# Shaping a nanobody against ribosomal protein uL23

The target, large ribosomal subunit protein uL23: MRDPRDIIKRPVITERSMEMMAEKKYTFDVDVKANKTEVKDAVEAIFGVEVEKVNIMNYKPKAKRVGRHAGFTNRRRKAIVKLTADSKEIEIFQGV

The starting nanobody: QVQLQESGGGLVQPGSSLRLSCAASGFQIDETELHWVRQAPGKGPEWVSSIAGNGGDKNYATSVKGRFSISRDNPSKTLYLQMNSLRPEDSAVYYCAAIEEYDDSSGIRFLVYRGQGTQVTVSS

Folding the sequences together gives this model.
């Protein structure tokens, strides 16, 4: 298994992803080559939770211009991770 | 050390306006994705708005579109939320939040920080 920190990149925070947290679903940006098993294992390893299922979504690169330069946005992969009913929740927000 | 301090809340009547501020320090705010999140008593957190780092993109929750405006002032390291046409259902503690990616020995490569919050109460 690859290092979990190379698989789970960051949480996705949007209106929908925040709503899904009430259903014990959490959304992450993940490595573009990650499969469902790698995501499940990484989330369980990083957060100490029990994952019920993983759904993967792919986003294609798009052309991008910045000043006189042209390029592409990176290919993006997101995962929605549903925890089991008995699992503890993931604490996304850290107070400072 | 990351610090986020919200201010500008208060008790106001329906239809009023308020402007919230969030002073940030301890990280590179200029390229940091910033958010407003609110929480009413007995409810889970609700996402309100976001502003991209240096990309300028702004997004709003359906319930606040057309009434709230997010902005940032990078020289003063401050995030703002202009709230117009306030309603009783907007009553909540409002938090600013930032996403920071970093390396550490614990294996976590990111944190989402939030401040202590500022209370907004809209009551007739």
């Amino acid at each position: 298994m690859r290092d979990p920190r190379d698989i789970i990149k960051r949480p996705v925070i949007t209106e929908r992803s925040m709503e899904m947290m009430a259903e014990k679903k959490y959304t992450f940006d993940v490595d573009v080559k990650a499969n469902k098993t790698e995501v499940k294992d990484a989330v369980e390893a990083i957060f100490g939770v029990e994952v019920e299922k993983v759904n993967i979504m792919n986003y294609k690169p798009k052309a991008k211009r910045v000043g006189r330069h042209a390029g592409f946005t990176n290919r993006r992969r997101k995962a929605i991770v549903k925890l089991t009913a008995d699992s503890k929740e993931i604490e996304i927000f850290q107070g400072v | 050390q990351v610090q986020l301090q919200e201010s500008g809340g208060g008790l106001v009547q329906p239809g009023s306006s308020l402007r919230l501020s969030c002073a940030a320090s301890g990280f590179q705010i200029d390229e940091t994705e910033l958010h407003w999140v609110r929480q009413a008593p007995g409810k889970g957190p609700e996402w309100v708005s976001s502003i991209a780092g240096n990309g300028g993109d702004k997004n709003y929750a359906t319930s606040v579109k057309g009434r709230f405006s997010i902005s940032r002032d990078n020289p003063s390291k401050t995030l703002y939320l202009q709230m117009n046409s306030l309603r009783p259902e907007d009553s909540a503690v409002y938090y600013c939040a930032a996403i920071e990616e970093y390396d550490d020995s614990s294996g976590i490569r990111f944190l989402v920080y939030r401040g202590q919050g500022t209370q907004v109460t809209v009551s007739s």

The target site combines a charged stretch (D3, R5, D6, K9, R10), hydrophobic side chains (P11, I13, M18, F47) and the C-terminal tail, I92 to V96. Numbering is sequential along each chain, not by an antibody scheme. All structures and binding outcomes here are computed predictions, not laboratory measurements.

## Step 1: V112E

Problem: Binder V112, in the CDR3 loop, rests against target I13, I92 and F93 and shares a backbone hydrogen bond with Q94. What is your call on V112E: keep, cut or indifferent?

Solution: Cut; predicted binding worsens greatly. No reliable pose emerges, probably because a charge is costly to bury among hydrophobic residues.

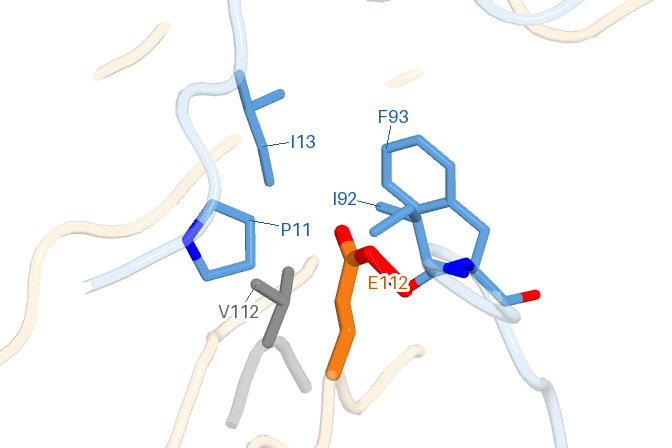
V112E beside target I13, I92 and F93, with the old side chain gray, the new one orange and target residues blue. Throughout, dashed lines are the polar contacts of just the one model drawn; the text goes by what most predictions agree on, which may be fewer bonds.

## Step 2: V112A

Problem: Alanine trims the same valine, beside target I13, I92 and F93. How would you characterise its impact on the bound state?

Solution: The modelled bound state is stabilised, and this becomes the current lead. A112 gives up target I13 but retains I92, F93 and the Q94 bond. A smaller side chain may seat the tail more comfortably.

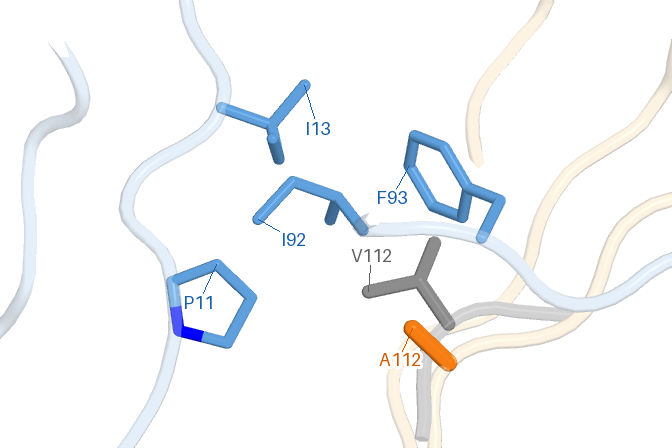
V112A beside target P11, I13, I92 and F93.

## Step 3: I108E+F110W

Problem: In CDR3, I108 touches target I46, and F110 touches target R10 and P11. Does I108E+F110W give better affinity than the current lead has?

Solution: Yes, better predicted affinity, and both replacements carry forward. E108 forms a salt bridge with target K9, and W110 covers target K9, R10, P11 and F47, though binder E101 leaves R10. Charge pairing, the broader ring or both could be responsible.

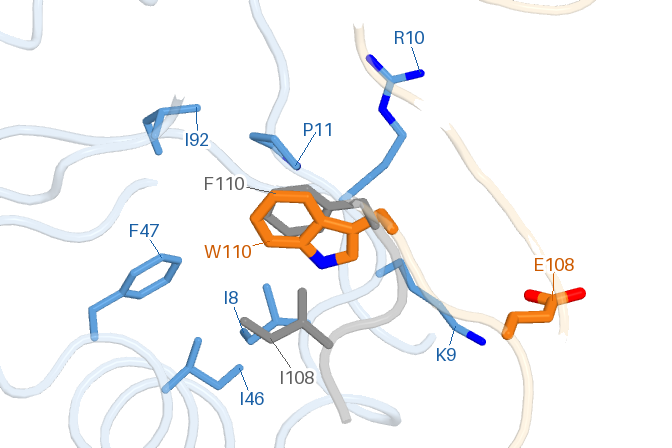
I108E+F110W among target K9, R10, P11, I46 and F47.

## Step 4: R109Q+A112V

Problem: Binder R109 forms salt bridges with target D3 and D6 and leans on R5; binder A112 meets target I92 and F93. Is R109Q+A112V likely to harm binding?

Solution: Yes, the predicted harm is large. Q109 trades the bridges for a hydrogen bond to target R5, while V112 touches target P11, I13 and F93. Lost charge and restored bulk may both contribute.

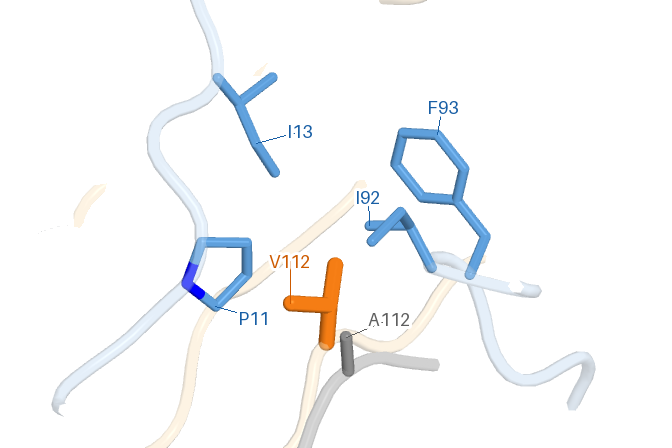
A112V beside target P11, I13, I92 and F93.

## Step 5: H35Y+W110Q

Problem: H35, in CDR1, contacts target I13; binder W110 spans target K9 to P11 and F47. Does the nanobody bind better with H35Y+W110Q?

Solution: No, it is predicted to bind worse. Y35 still meets I13, but Q110 only grazes the target, and binder E33 loses its salt bridge to target R10. Losing the ring is a plausible cause, though not an isolated one.

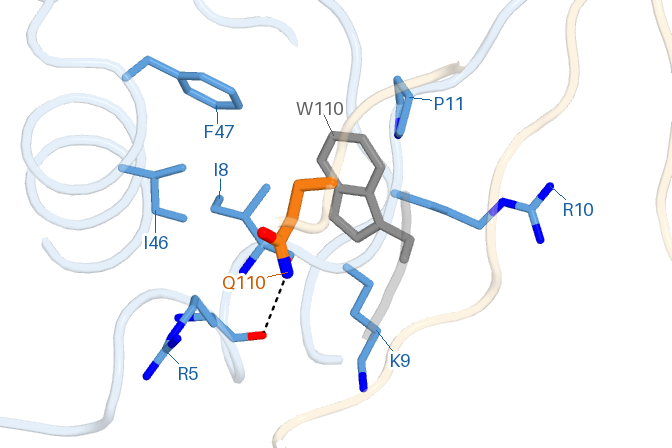
W110Q near target K9, R10, P11 and F47, with the old binder overlaid on the new pose.

## Step 6: A98W

Problem: A98, at the base of CDR3, just brushes target F93. Any binding penalty from A98W?

Solution: Yes, a large predicted penalty. W98 finds no lasting target contact, the pose shifts, and salt bridges to target R10 and D3 disappear. The bulky ring probably disturbs the nanobody's own packing.

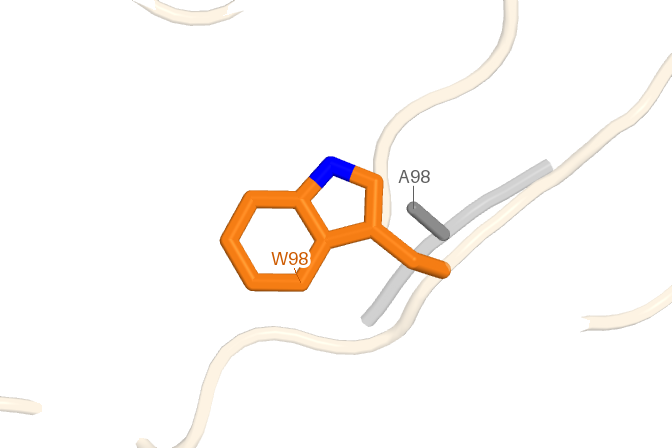
A98W, with no target residue near enough to show.

## Step 7: I99V+S106V

Problem: In CDR3, I99 lies against target R10 and I13, while S106 skims target D6. Keep, cut or indifferent on I99V+S106V?

Solution: Cut; computed binding worsens. V99 touches target P11 and I13, and V106 grazes target R5. Salt bridges to target R10 and D3 go, as does a hydrogen bond to E15. Either replacement might unsettle the loop.

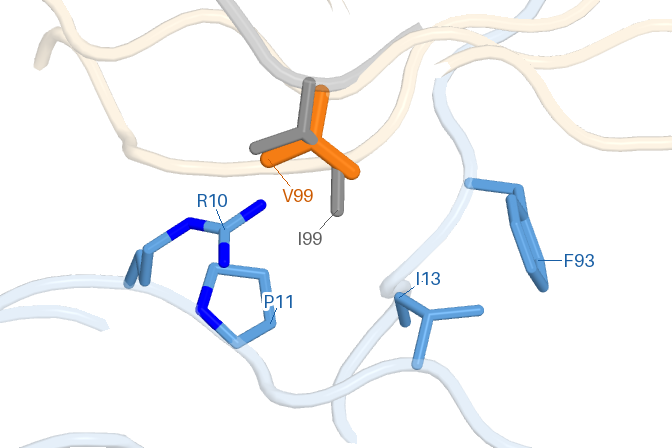
I99V beside target R10, P11, I13 and F93.

## Step 8: D104E

Problem: D104, in CDR3, has no persistent target contact. What does D104E do to the bound state?

Solution: The modelled bound state is destabilised. E104 keeps the charge and likewise finds no target partner, so the contacts do not explain this result.

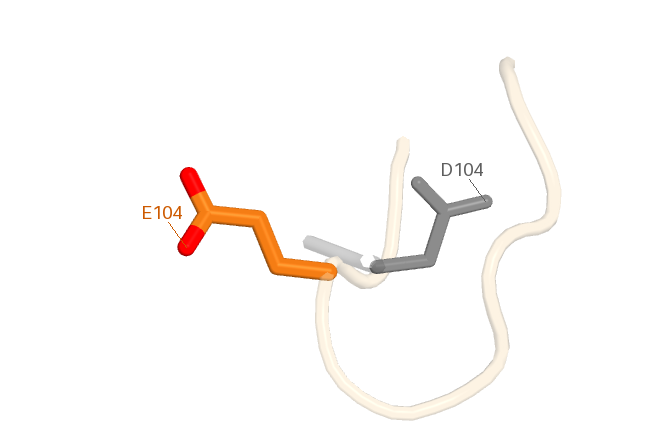
D104E, with the old binder overlaid on the new pose and no target residue in range.

## Step 9: I99V+S106Y

Problem: Binder I99 contacts target R10 and I13, and binder S106 hardly reaches target D6. Does I99V+S106Y improve affinity over the current lead?

Solution: No, predicted affinity is far poorer, with no dependable pose. Only position 106 differs from step 7, suggesting that tyrosine fits less well than valine there, at least alongside V99.

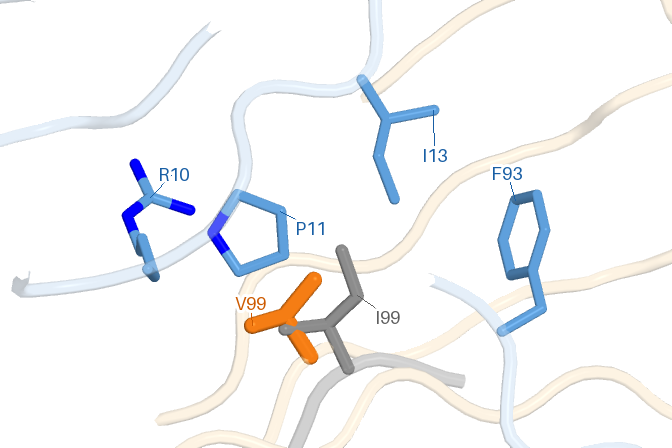
I99V with target R10, P11, I13 and F93.

## Step 10: R109L+A112D

Problem: Binder R109 pairs with target D3 and D6, and binder A112 sits against target I92 and F93. Is R109L+A112D likely to be harmful?

Solution: Yes, it is predicted to be very harmful, and the binder has no trustworthy placement. Removing a paired charge and burying an unpaired one could each be costly.

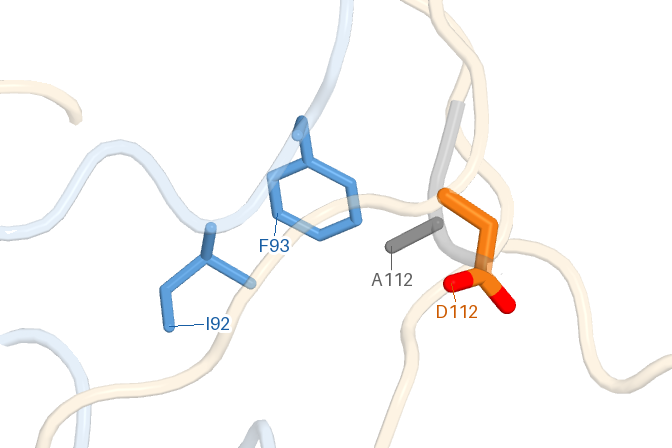
A112D near target I92 and F93, with the variant overlaid on the earlier pose.

## Step 11: D104E+A112V

Problem: Binder D104 has no regular target partner, while A112 lies along the target's tail. Is binding better with D104E+A112V?

Solution: No, predicted binding is far worse. V112 adds target P11 and I13, but binder V2 and L4 lose target V96, and binder R109 loses target D3. The drop exceeds that of D104E alone, suggesting that valine's extra contacts come at the expense of the wider fit.

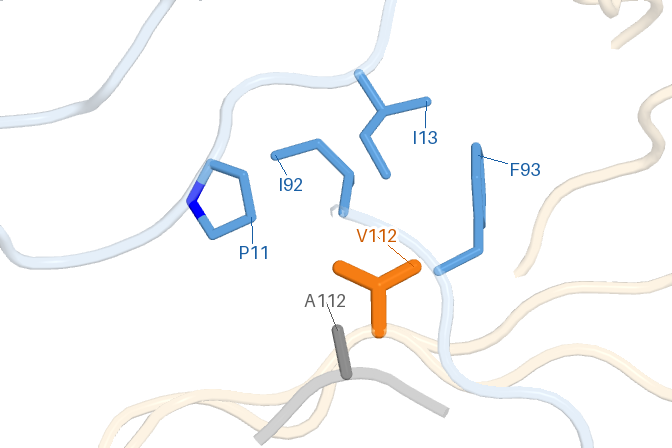
A112V among target P11, I13, I92 and F93.

## Step 12: I99M+W110D

Problem: Binder I99 meets target R10 and I13; binder W110 covers target K9 to P11 and F47. Any penalty from I99M+W110D?

Solution: Yes, a heavy computed penalty, with no convincing pose. Despite the nearby positive charges, aspartate probably cannot replace the ring's packing, though methionine may share the blame.

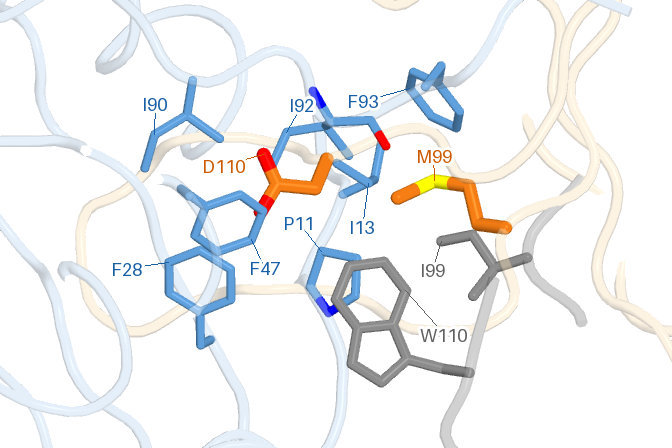
I99M+W110D near target P11, I13, F47 and F93, with the variant overlaid on the earlier pose.

## Step 13: Y113S

Problem: Y113, at the end of CDR3, rests on target V96. Your call on Y113S: keep, cut or indifferent?

Solution: Cut; predicted binding worsens. S113 still touches V96, but binder V2 and Q116 lose their hold on it. The ring may help organise the surface that receives the tail.

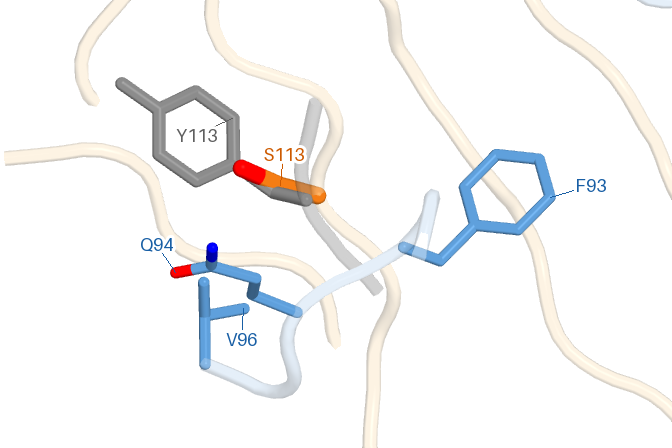
Y113S beside target F93, Q94 and V96.

## Step 14: H35G+Y113F

Problem: Binder H35 and Y113 touch target I13 and V96, respectively. How does H35G+Y113F affect the bound state?

Solution: The modelled complex is strongly destabilised, and its pose is uncertain. Glycine may leave a cavity beside I13, but the loss of tyrosine's hydroxyl could also matter.

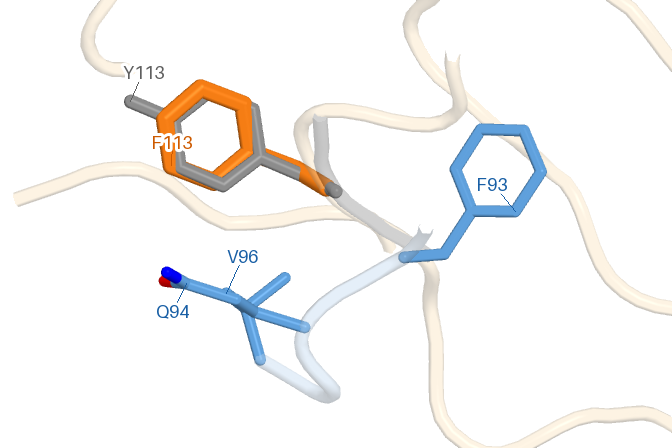
Y113F near target F93, Q94 and V96, with the variant overlaid on the earlier pose.

## Step 15: A98Y

Problem: Binder A98 makes only glancing contact with target F93. Does A98Y give better affinity than the current lead has?

Solution: No, far poorer predicted affinity. Y98 holds no target residue; binder I99 gains target P11, but binder E33 loses target R10. As with tryptophan, there seems to be too little room for a ring.

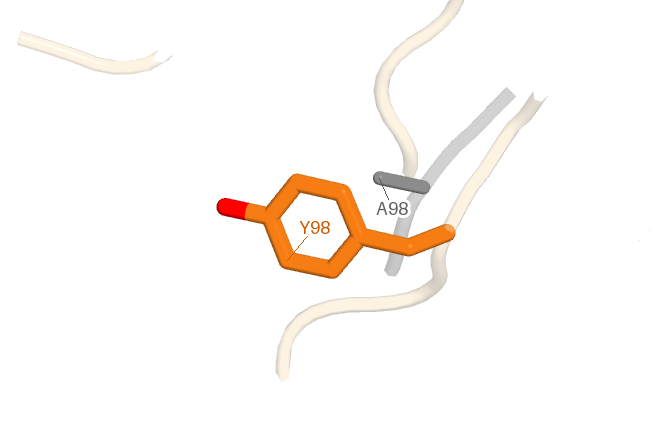
A98Y, with no target residue close enough to draw.

## Step 16: A112Q

Problem: Binder A112 nestles against target I92 and F93, its backbone bonded to Q94. Is A112Q likely to harm binding?

Solution: Yes, severe harm is predicted, and no reliable pose is found. Glutamine is neutral, so size or polarity appears enough to spoil this position.

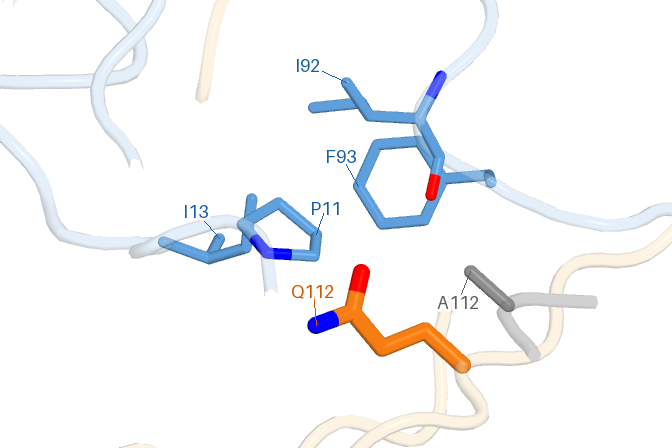
A112Q beside target P11, I13, I92 and F93.

## Step 17: R109V

Problem: Binder R109 bridges target D3 and D6 and touches R5. Does the nanobody bind better with R109V?

Solution: No, it is predicted to bind far worse. V109 makes no sustained target contact, and binder A112 loses target I92. This single replacement suggests that arginine's reach and charge matter.

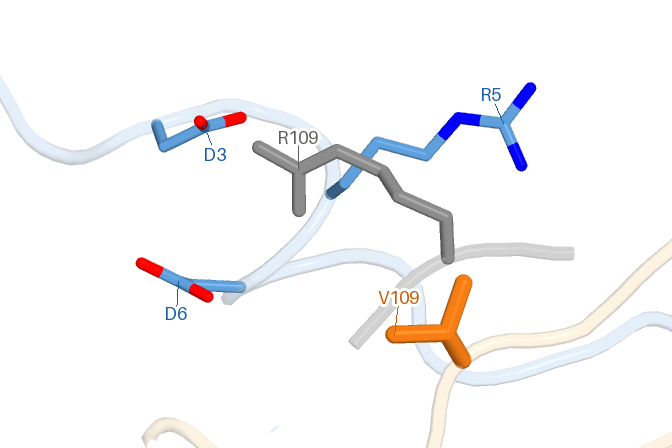
R109V beside target D3, R5 and D6.

## Step 18: T32A

Problem: T32, in CDR1, has no consistent target contact. Any binding penalty from T32A?

Solution: None; it brings a predicted bonus and becomes the current lead. A32 has no steady target partner either, but binder I99 gains target F93. An indirect adjustment of the loops is possible, though the contacts do not establish the cause.

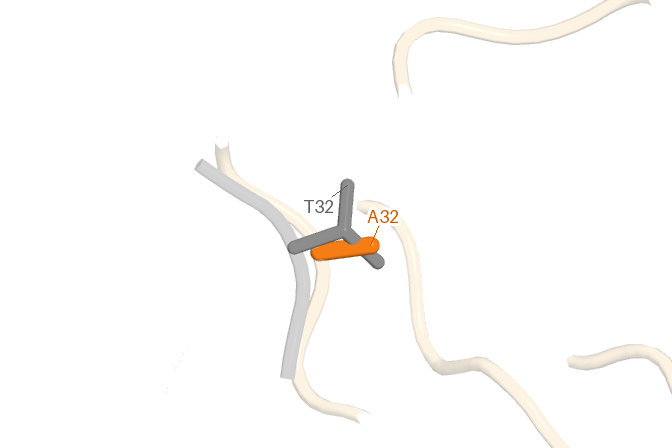
T32A, with no target residue near enough to show.

## What uL23 wants from a binder

The best design overall carries T32A+I108E+F110W+V112A. It is predicted to bind far better than the start, with a confidently modelled interface.

Its sequence: QVQLQESGGGLVQPGSSLRLSCAASGFQIDEAELHWVRQAPGKGPEWVSSIAGNGGDKNYATSVKGRFSISRDNPSKTLYLQMNSLRPEDSAVYYCAAIEEYDDSSGERWLAYRGQGTQVTVSS

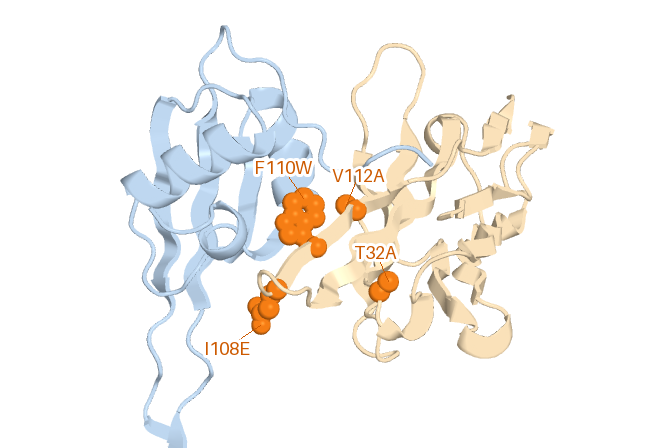
The final complex, with the target pale blue, the binder pale orange and the changed side chains as orange spheres.

Along the target's charged stretch, the predictions favor complementary charges: binder R109 for target D3 and D6, binder E108 for target K9, and binder E33 and E101 for target R10. They also favor a broad ring at binder 110, over target P11 and F47, although its gain comes jointly with E108.

Binder H35 and I99 cover target I13, while framework V37, P45 and W47, unvaried here, surround target M18. The target's tail forms backbone hydrogen bonds with binder 112 and 114, and is best received with alanine at 112 and tyrosine at 113.

The predictions disfavor larger or polar side chains at binder 112, aromatic rings at 98, and removing the arginine at 109. They also prefer alanine to threonine at 32 and aspartate to glutamate at 104, so positions without steady target contact deserve attention too.